The target is a CPCC family cysteine-rich protein from Bacillota: MRKDRTMCPCCGNYTFSIGTEKNVYLCGSICPVCYWEIDPFVSDDEEPSDSNHGLSLKQAKENYKTFGACIERLVQYVRKANDNEK

The starting design is a 93-residue helical minibinder: SNNISDPEYLAMLERVLKIAKIFKKIIEKLIKSPKKRKSAKKVLRKINVLISLVETSIRLFEKDPKKKSVQTLNVYKRLLGRLERKVGRVIAQ

Predicted structure:
């Protein structure tokens, strides 16, 4: 487990550089690779997330694999993961 | 947005915590109703998440005032608003 970065639960890349400042600063952060917003109220892959337009993580993961972003219309805003984020 | 005083920041965190604890007491009573129990337990879990986050922010700030984060406080206020609506839905069931 990396201590310098936190993994995005949607795309699996270590896109959050909040390694020592735990959950309090991660809340509401948006992954630049897939555009998932961290929602501390989401407890499992099927729970809809208000921060993500009602999508569940399961739906967001499927969308990322298909379109390259957690929601198709956001694909224009994402970037590829850097080598240090994989 | 970042122009609140240190005492005001702490007071606002403590207010979020106080309101979240009020929601907790309401939900704990609703858990006693078999009809509302499942939804109330889901909301209780989320309330406890917010309480833990706010308590952590208070501890970080009290230890080091440079840990003040108005952005984080604003996230907590939005989460509190979401909790208010969820509590209301359980009540209305």

The site lies mostly in the target's loops. Val24, Tyr25, Cys27 and Gly28 form one largely nonpolar patch, Pro40 and Phe41 form another, and Glu37, Asp39, Glu47, Asp50 and Ser51 offer polar partners. All structures and outcomes here are computed, and none comes from an experiment. Every mutation is made in the binder, and each mutant is compared with the working design, the best one so far.

Q: Binder loop residue Lys67 makes a backbone hydrogen bond to target Tyr25. What does K67H do?

A: By the model, binding is about as likely as before, so Lys67 stays. Histidine keeps the bond, which presumably needs no particular side chain, although binder Leu60 loses touch with Tyr25.

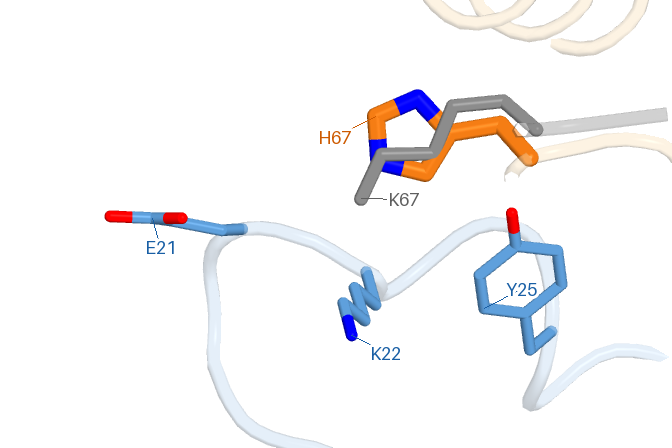
K67H is shown with target Glu21, Lys22 and Tyr25, with the old side chain gray, the new one orange and target residues blue. Only one of the repeated predictions is pictured each time, with dashes for its possible hydrogen bonds; the text counts only contacts that most of the models share.

Q: Nearby, binder Ser69 only grazes target Tyr25. How does S69M fare?

A: The prediction hardly moves, and serine is retained. Methionine rests against Tyr25 while binder Leu60 comes away from it, so one nonpolar contact may simply replace another.

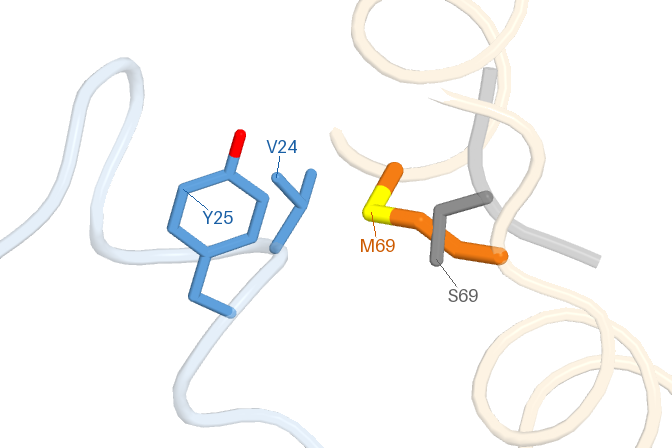
S69M appears beside target Val24 and Tyr25.

Q: On binder helix 3, Leu79 lies against target Pro40 and Phe41. Binder Arg82 forms salt bridges with target Asp39 and Asp50, touches Phe41 and hydrogen-bonds to Ser51. What follows from L79W/R82M?

A: The model rates this mutant less likely to bind, and it is dropped. Tryptophan additionally reaches target Cys27, Gly28 and Ser51, while methionine touches Phe41 and Asp50 without arginine's polar bonds. Binder Val75 loses target Cys27, and binder Leu83 loses Phe41. The large ring may displace its neighbours, but the pair leaves each mutation's share unknown.

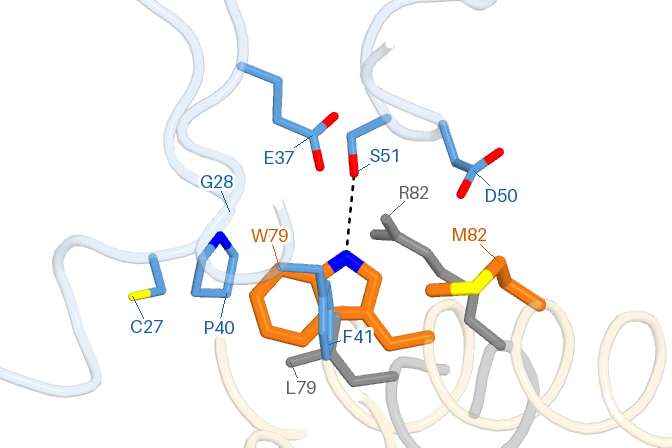
L79W/R82M is drawn with target Cys27, Gly28, Pro40, Phe41, Asp50 and Ser51.

Q: What if L79Q replaces the leucine facing target Pro40 and Phe41 with a polar side chain of similar size?

A: Predicted binding becomes less likely, so Leu79 remains. Glutamine keeps Phe41 but gives up Pro40, and among other shifts, binder Arg82 loses its bridge to target Asp39. An amide is probably a poor partner for these nonpolar rings, which cannot replace the hydrogen bonds it makes in water.

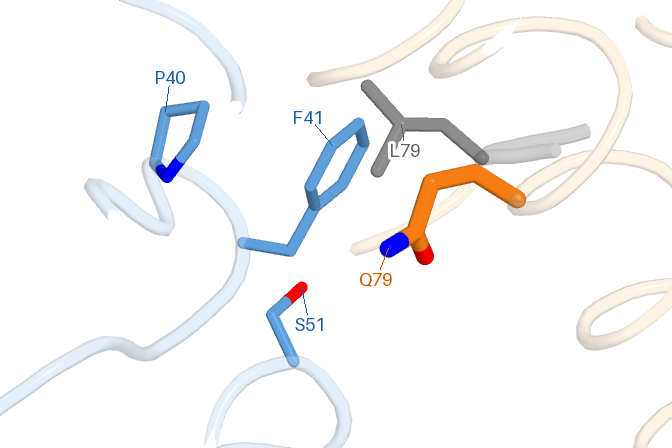
L79Q is shown with target Pro40, Phe41 and Ser51.

Q: R82Q removes the charge that pairs binder Arg82 with target Asp39 and Asp50. Which way does the prediction go?

A: The mutant is more likely to bind, by the model, and becomes the working design. Glutamine still touches Asp50 and hydrogen-bonds to target Ser51. It leaves target Phe41, which binder Val49 now reaches. Salt bridges must repay the cost of stripping water from charged groups, and a shorter, neutral side chain may fit here more cheaply.

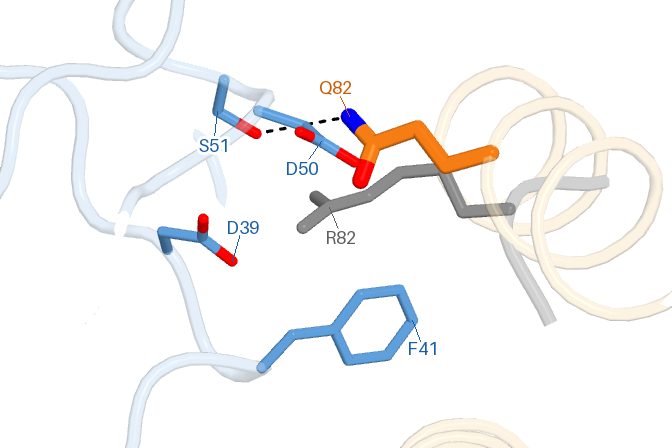
R82Q sits among target Asp39, Phe41, Asp50 and Ser51.

Q: Binder Arg78 forms a salt bridge with target Glu37, and binder Gln82 meets target Asp50 and Ser51. What comes of R78K/Q82R?

A: Binding is computed to be less likely, and neither mutation is kept. Arg82 regains its salt bridges, but Lys78 finds no lasting partner, perhaps because it is too short to reach Glu37. Either change could contribute to the decline.

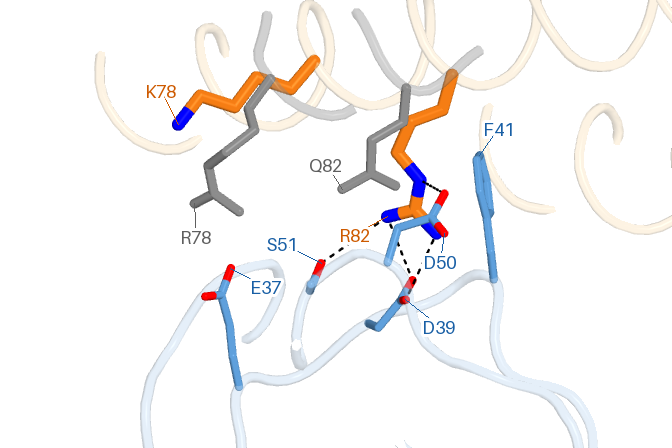
R78K/Q82R appears with target Glu37, Asp39, Phe41, Asp50 and Ser51.

Q: Binder Leu83 leans on target Phe41. What happens when L83Y puts an aromatic ring there?

A: The model finds binding far less likely, so leucine stays. This mutant cannot be placed reliably on the target, leaving no contacts to interpret. One possibility is that tyrosine is too bulky for the space beside Phe41.

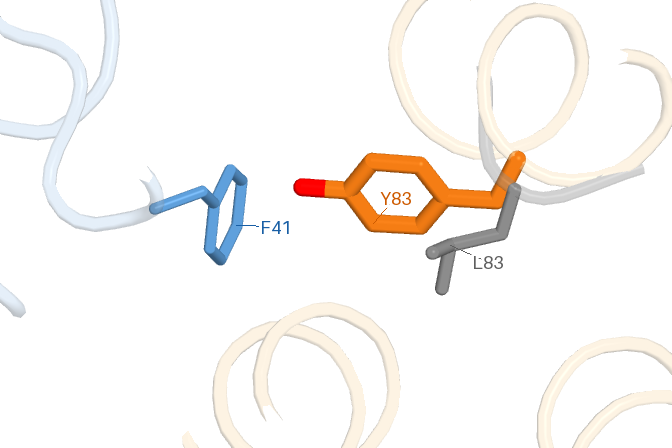
L83Y is drawn next to target Phe41.

Q: Near the end of helix 3, binder Arg89 just brushes target Asp50. Does R89Y matter?

A: The predicted chance of binding is much the same, and the mutation is left out. Tyrosine makes no persistent contact, suggesting that this position is peripheral.

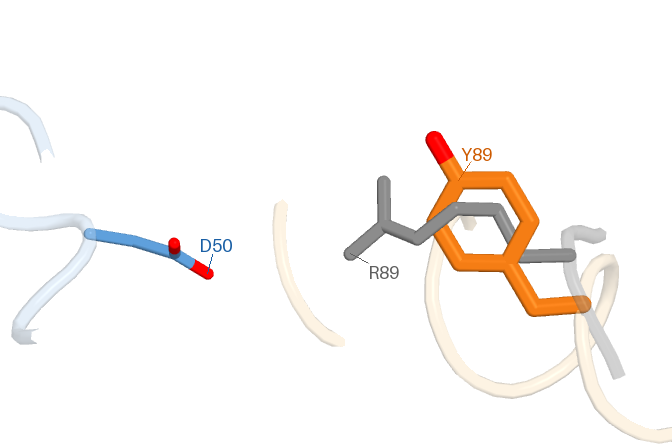
R89Y is shown with target Asp50.

Q: On binder helix 2, Val49 touches target Pro40 and Phe41. How does V49Y compare?

A: It is less likely to bind in the model, and valine is kept. Tyrosine holds only Pro40, although binder Lys46 gains a hydrogen bond to the backbone of Phe41. A compact side chain seems better able to nestle against both rings.

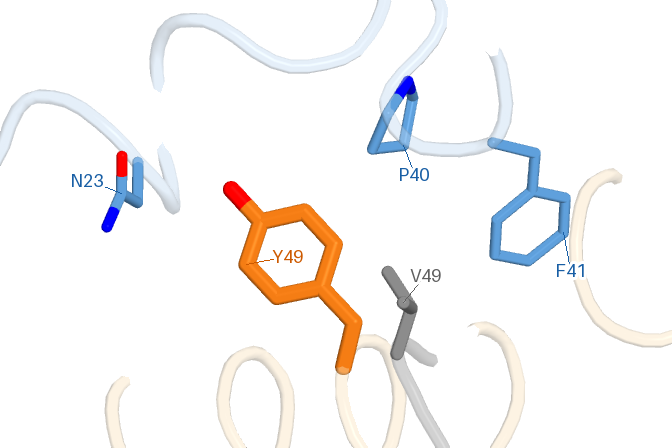
V49Y appears with target Asn23, Pro40 and Phe41.

Q: Binder Val75 sits against target Cys27 and Gly28. What does the extra carbon of V75I do?

A: It leaves the prediction essentially unchanged, and Val75 stays. Isoleucine touches the same residues, so there appears to be room for the addition but little reward.

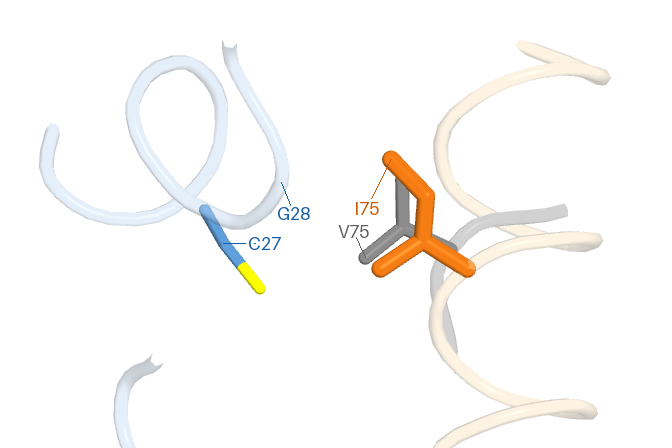
V75I is drawn beside target Cys27 and Gly28.

Q: Early in helix 3, binder Gln71 has no regular partner, and binder Thr72 only skims target Val24 and Tyr25. What about Q71R/T72L?

A: By the model, the pair makes binding more likely, and both mutations join R82Q in the working design. Arginine hydrogen-bonds to the target backbone at Tyr25 and Cys27, while leucine settles against Val24 and Tyr25. Both the polar anchoring and the fuller nonpolar cover could help, but neither is tested alone.

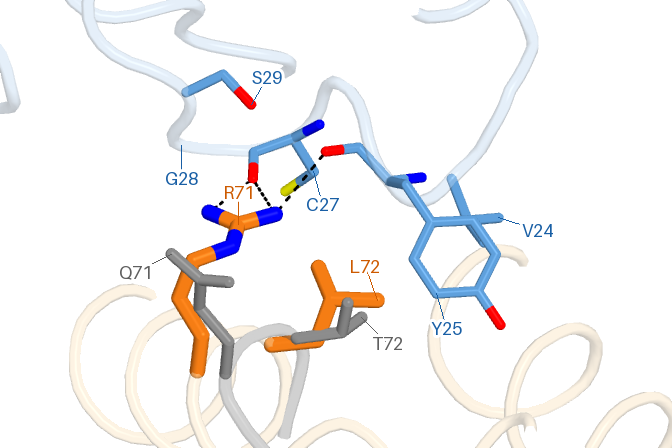
Q71R/T72L is shown with target Val24, Tyr25, Cys27, Gly28 and Ser29.

Q: Binder Arg45 hydrogen-bonds to the backbone of target Phe41. What is the effect of R45M?

A: Modelled binding is about equally likely, and the working design keeps arginine. Methionine has no stable hold on the target, so the lost bond was probably worth little.

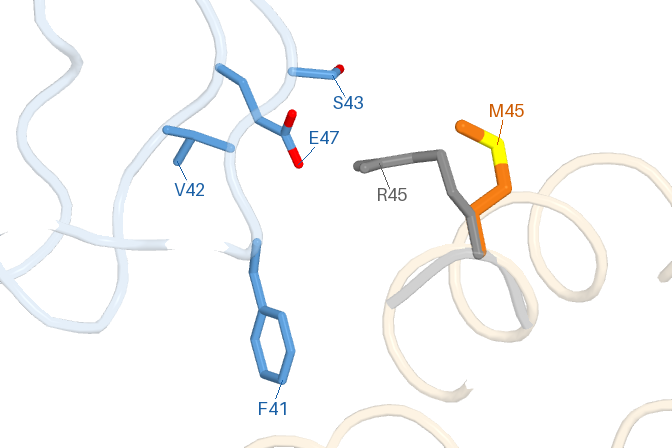
R45M appears near target Phe41, Val42, Ser43 and Glu47.

Q: Binder Leu79 still covers target Pro40 and Phe41. What does L79W do by itself in the current working design?

A: This mutant is predicted to be far less likely to bind and is set aside. Tryptophan adds contact with target Cys27 and a hydrogen bond to Ser51, but binder Gln82 loses target Asp50 and Ser51, and binder Val75 loses Cys27. The ring apparently crowds out its neighbours. Together with L79Q, this suggests that the position needs both moderate size and nonpolar character.

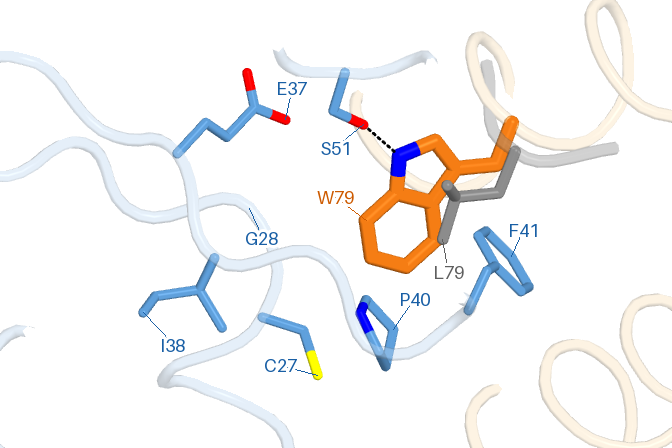
L79W is drawn among target Cys27, Gly28, Pro40, Phe41 and Ser51.

Q: Binder Gln82 touches target Asp50 and bonds to Ser51. With Arg71 and Leu72 now in the binder, how does Q82R fare?

A: The model makes it less likely to bind, so glutamine stays. The bridges to target Asp39 and Asp50 return, but binder Arg78 and Lys86 lose theirs to target Glu37 and Asp50, and binder Arg45 loses its backbone bond. Arginine may compete with neighbouring positive charges, which fits the earlier preference for glutamine.

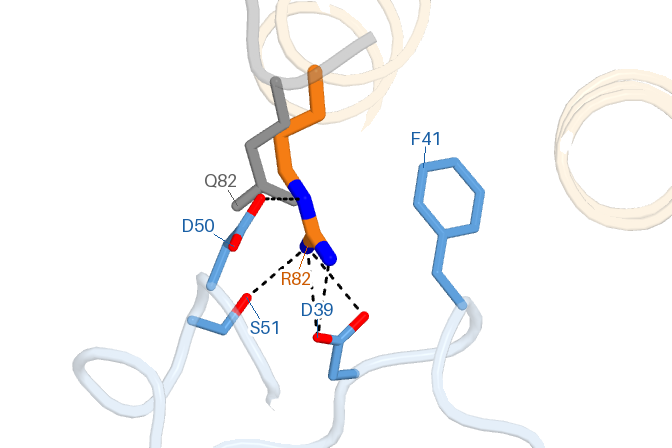
Q82R is shown with target Asp39, Phe41, Asp50 and Ser51.

Q: Binder Lys46 lies along target Phe41 and pairs with Glu47, while binder Val75 meets target Cys27 and Gly28. What does K46Y/V75M bring?

A: Binding comes out less likely in the model, and both are discarded. Tyrosine touches Phe41 and Glu47, with a hydrogen bond in place of the salt bridge, and methionine keeps only Gly28. The cost could lie in the lost charge pair, the lost Cys27 contact, or both.

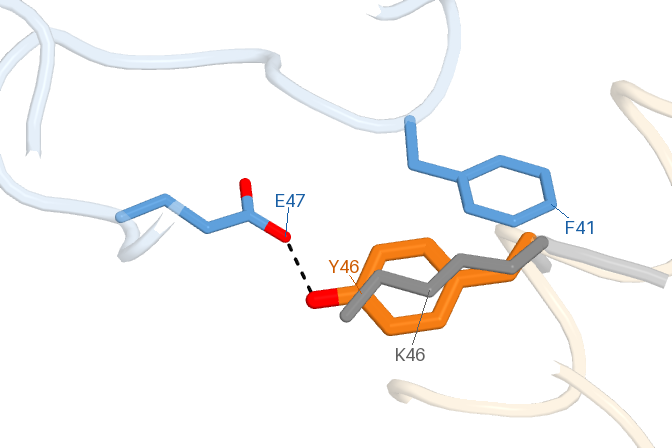
K46Y appears beside target Phe41 and Glu47.

Q: Binder Glu62, on helix 2, makes no sustained contact with the target. What happens when E62K reverses its charge?

A: The mutant is computed to be more likely to bind, and E62K enters the working design. Lysine has no regular partner either, so contacts do not explain the gain. Longer-range attraction to the acidic site is one possibility.

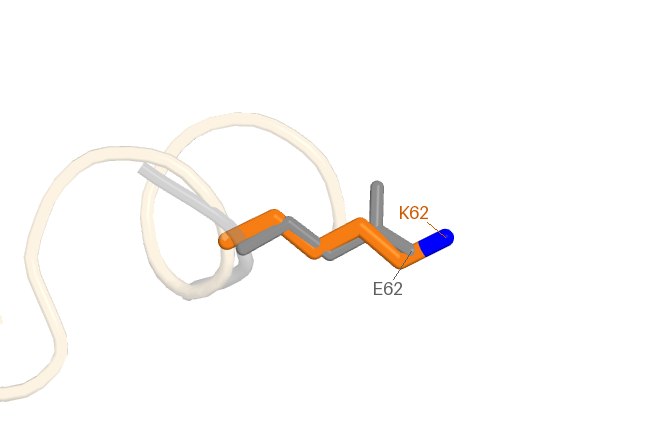
E62K is shown with no target residue close enough to draw.

Q: Binder Met12, in helix 1, and binder Ser33, in a loop, also lack target partners. What does M12E/S33D do?

A: The model sees no real difference, and neither is adopted. Both new acids stay clear of the target, which may be why they are tolerated.

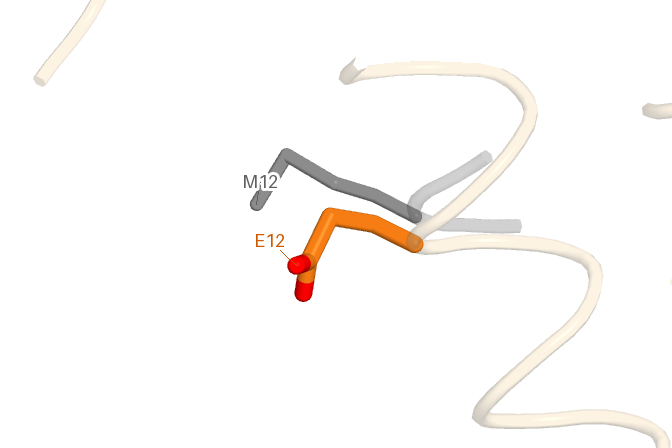
M12E is shown with no target residue near enough to appear.

The best design overall carries E62K/Q71R/T72L/R82Q. By the model, it is far more likely to bind than the start, and its interface is predicted with confidence.

Its sequence is: SNNISDPEYLAMLERVLKIAKIFKKIIEKLIKSPKKRKSAKKVLRKINVLISLVETSIRLFKKDPKKKSVRLLNVYKRLLGQLERKVGRVIAQ

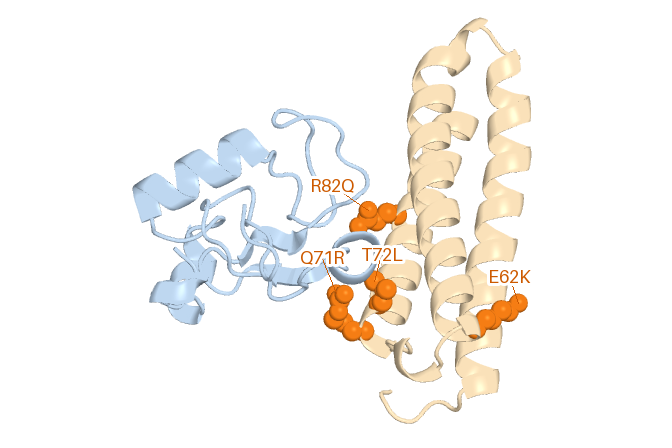
The final complex has the target in pale blue and the binder in pale orange, with side chains that differ from the start as orange spheres.

The predictions favor a binder that meets target Pro40 and Phe41 with modest aliphatic side chains, namely Val49, Leu79 and Leu83, supported by Leu50 and Leu53. For the target patch from Val24 to Gly28, they favor valine or isoleucine at binder position 75, with the combination of backbone-bonding Arg71 and nonpolar Leu72. Facing the target's acids, the preferred arrangement is a neutral Gln82 that bonds to target Ser51, while binder Lys46, Arg78 and Lys86 pair with target Glu47, Glu37 and Asp50, respectively. Away from the interface, lysine is favored over glutamate at binder position 62. The predictions argue against large aromatic rings at binder positions 49, 79 and 83, a polar amide at 79, and arginine at 82, despite the salt bridges it offers.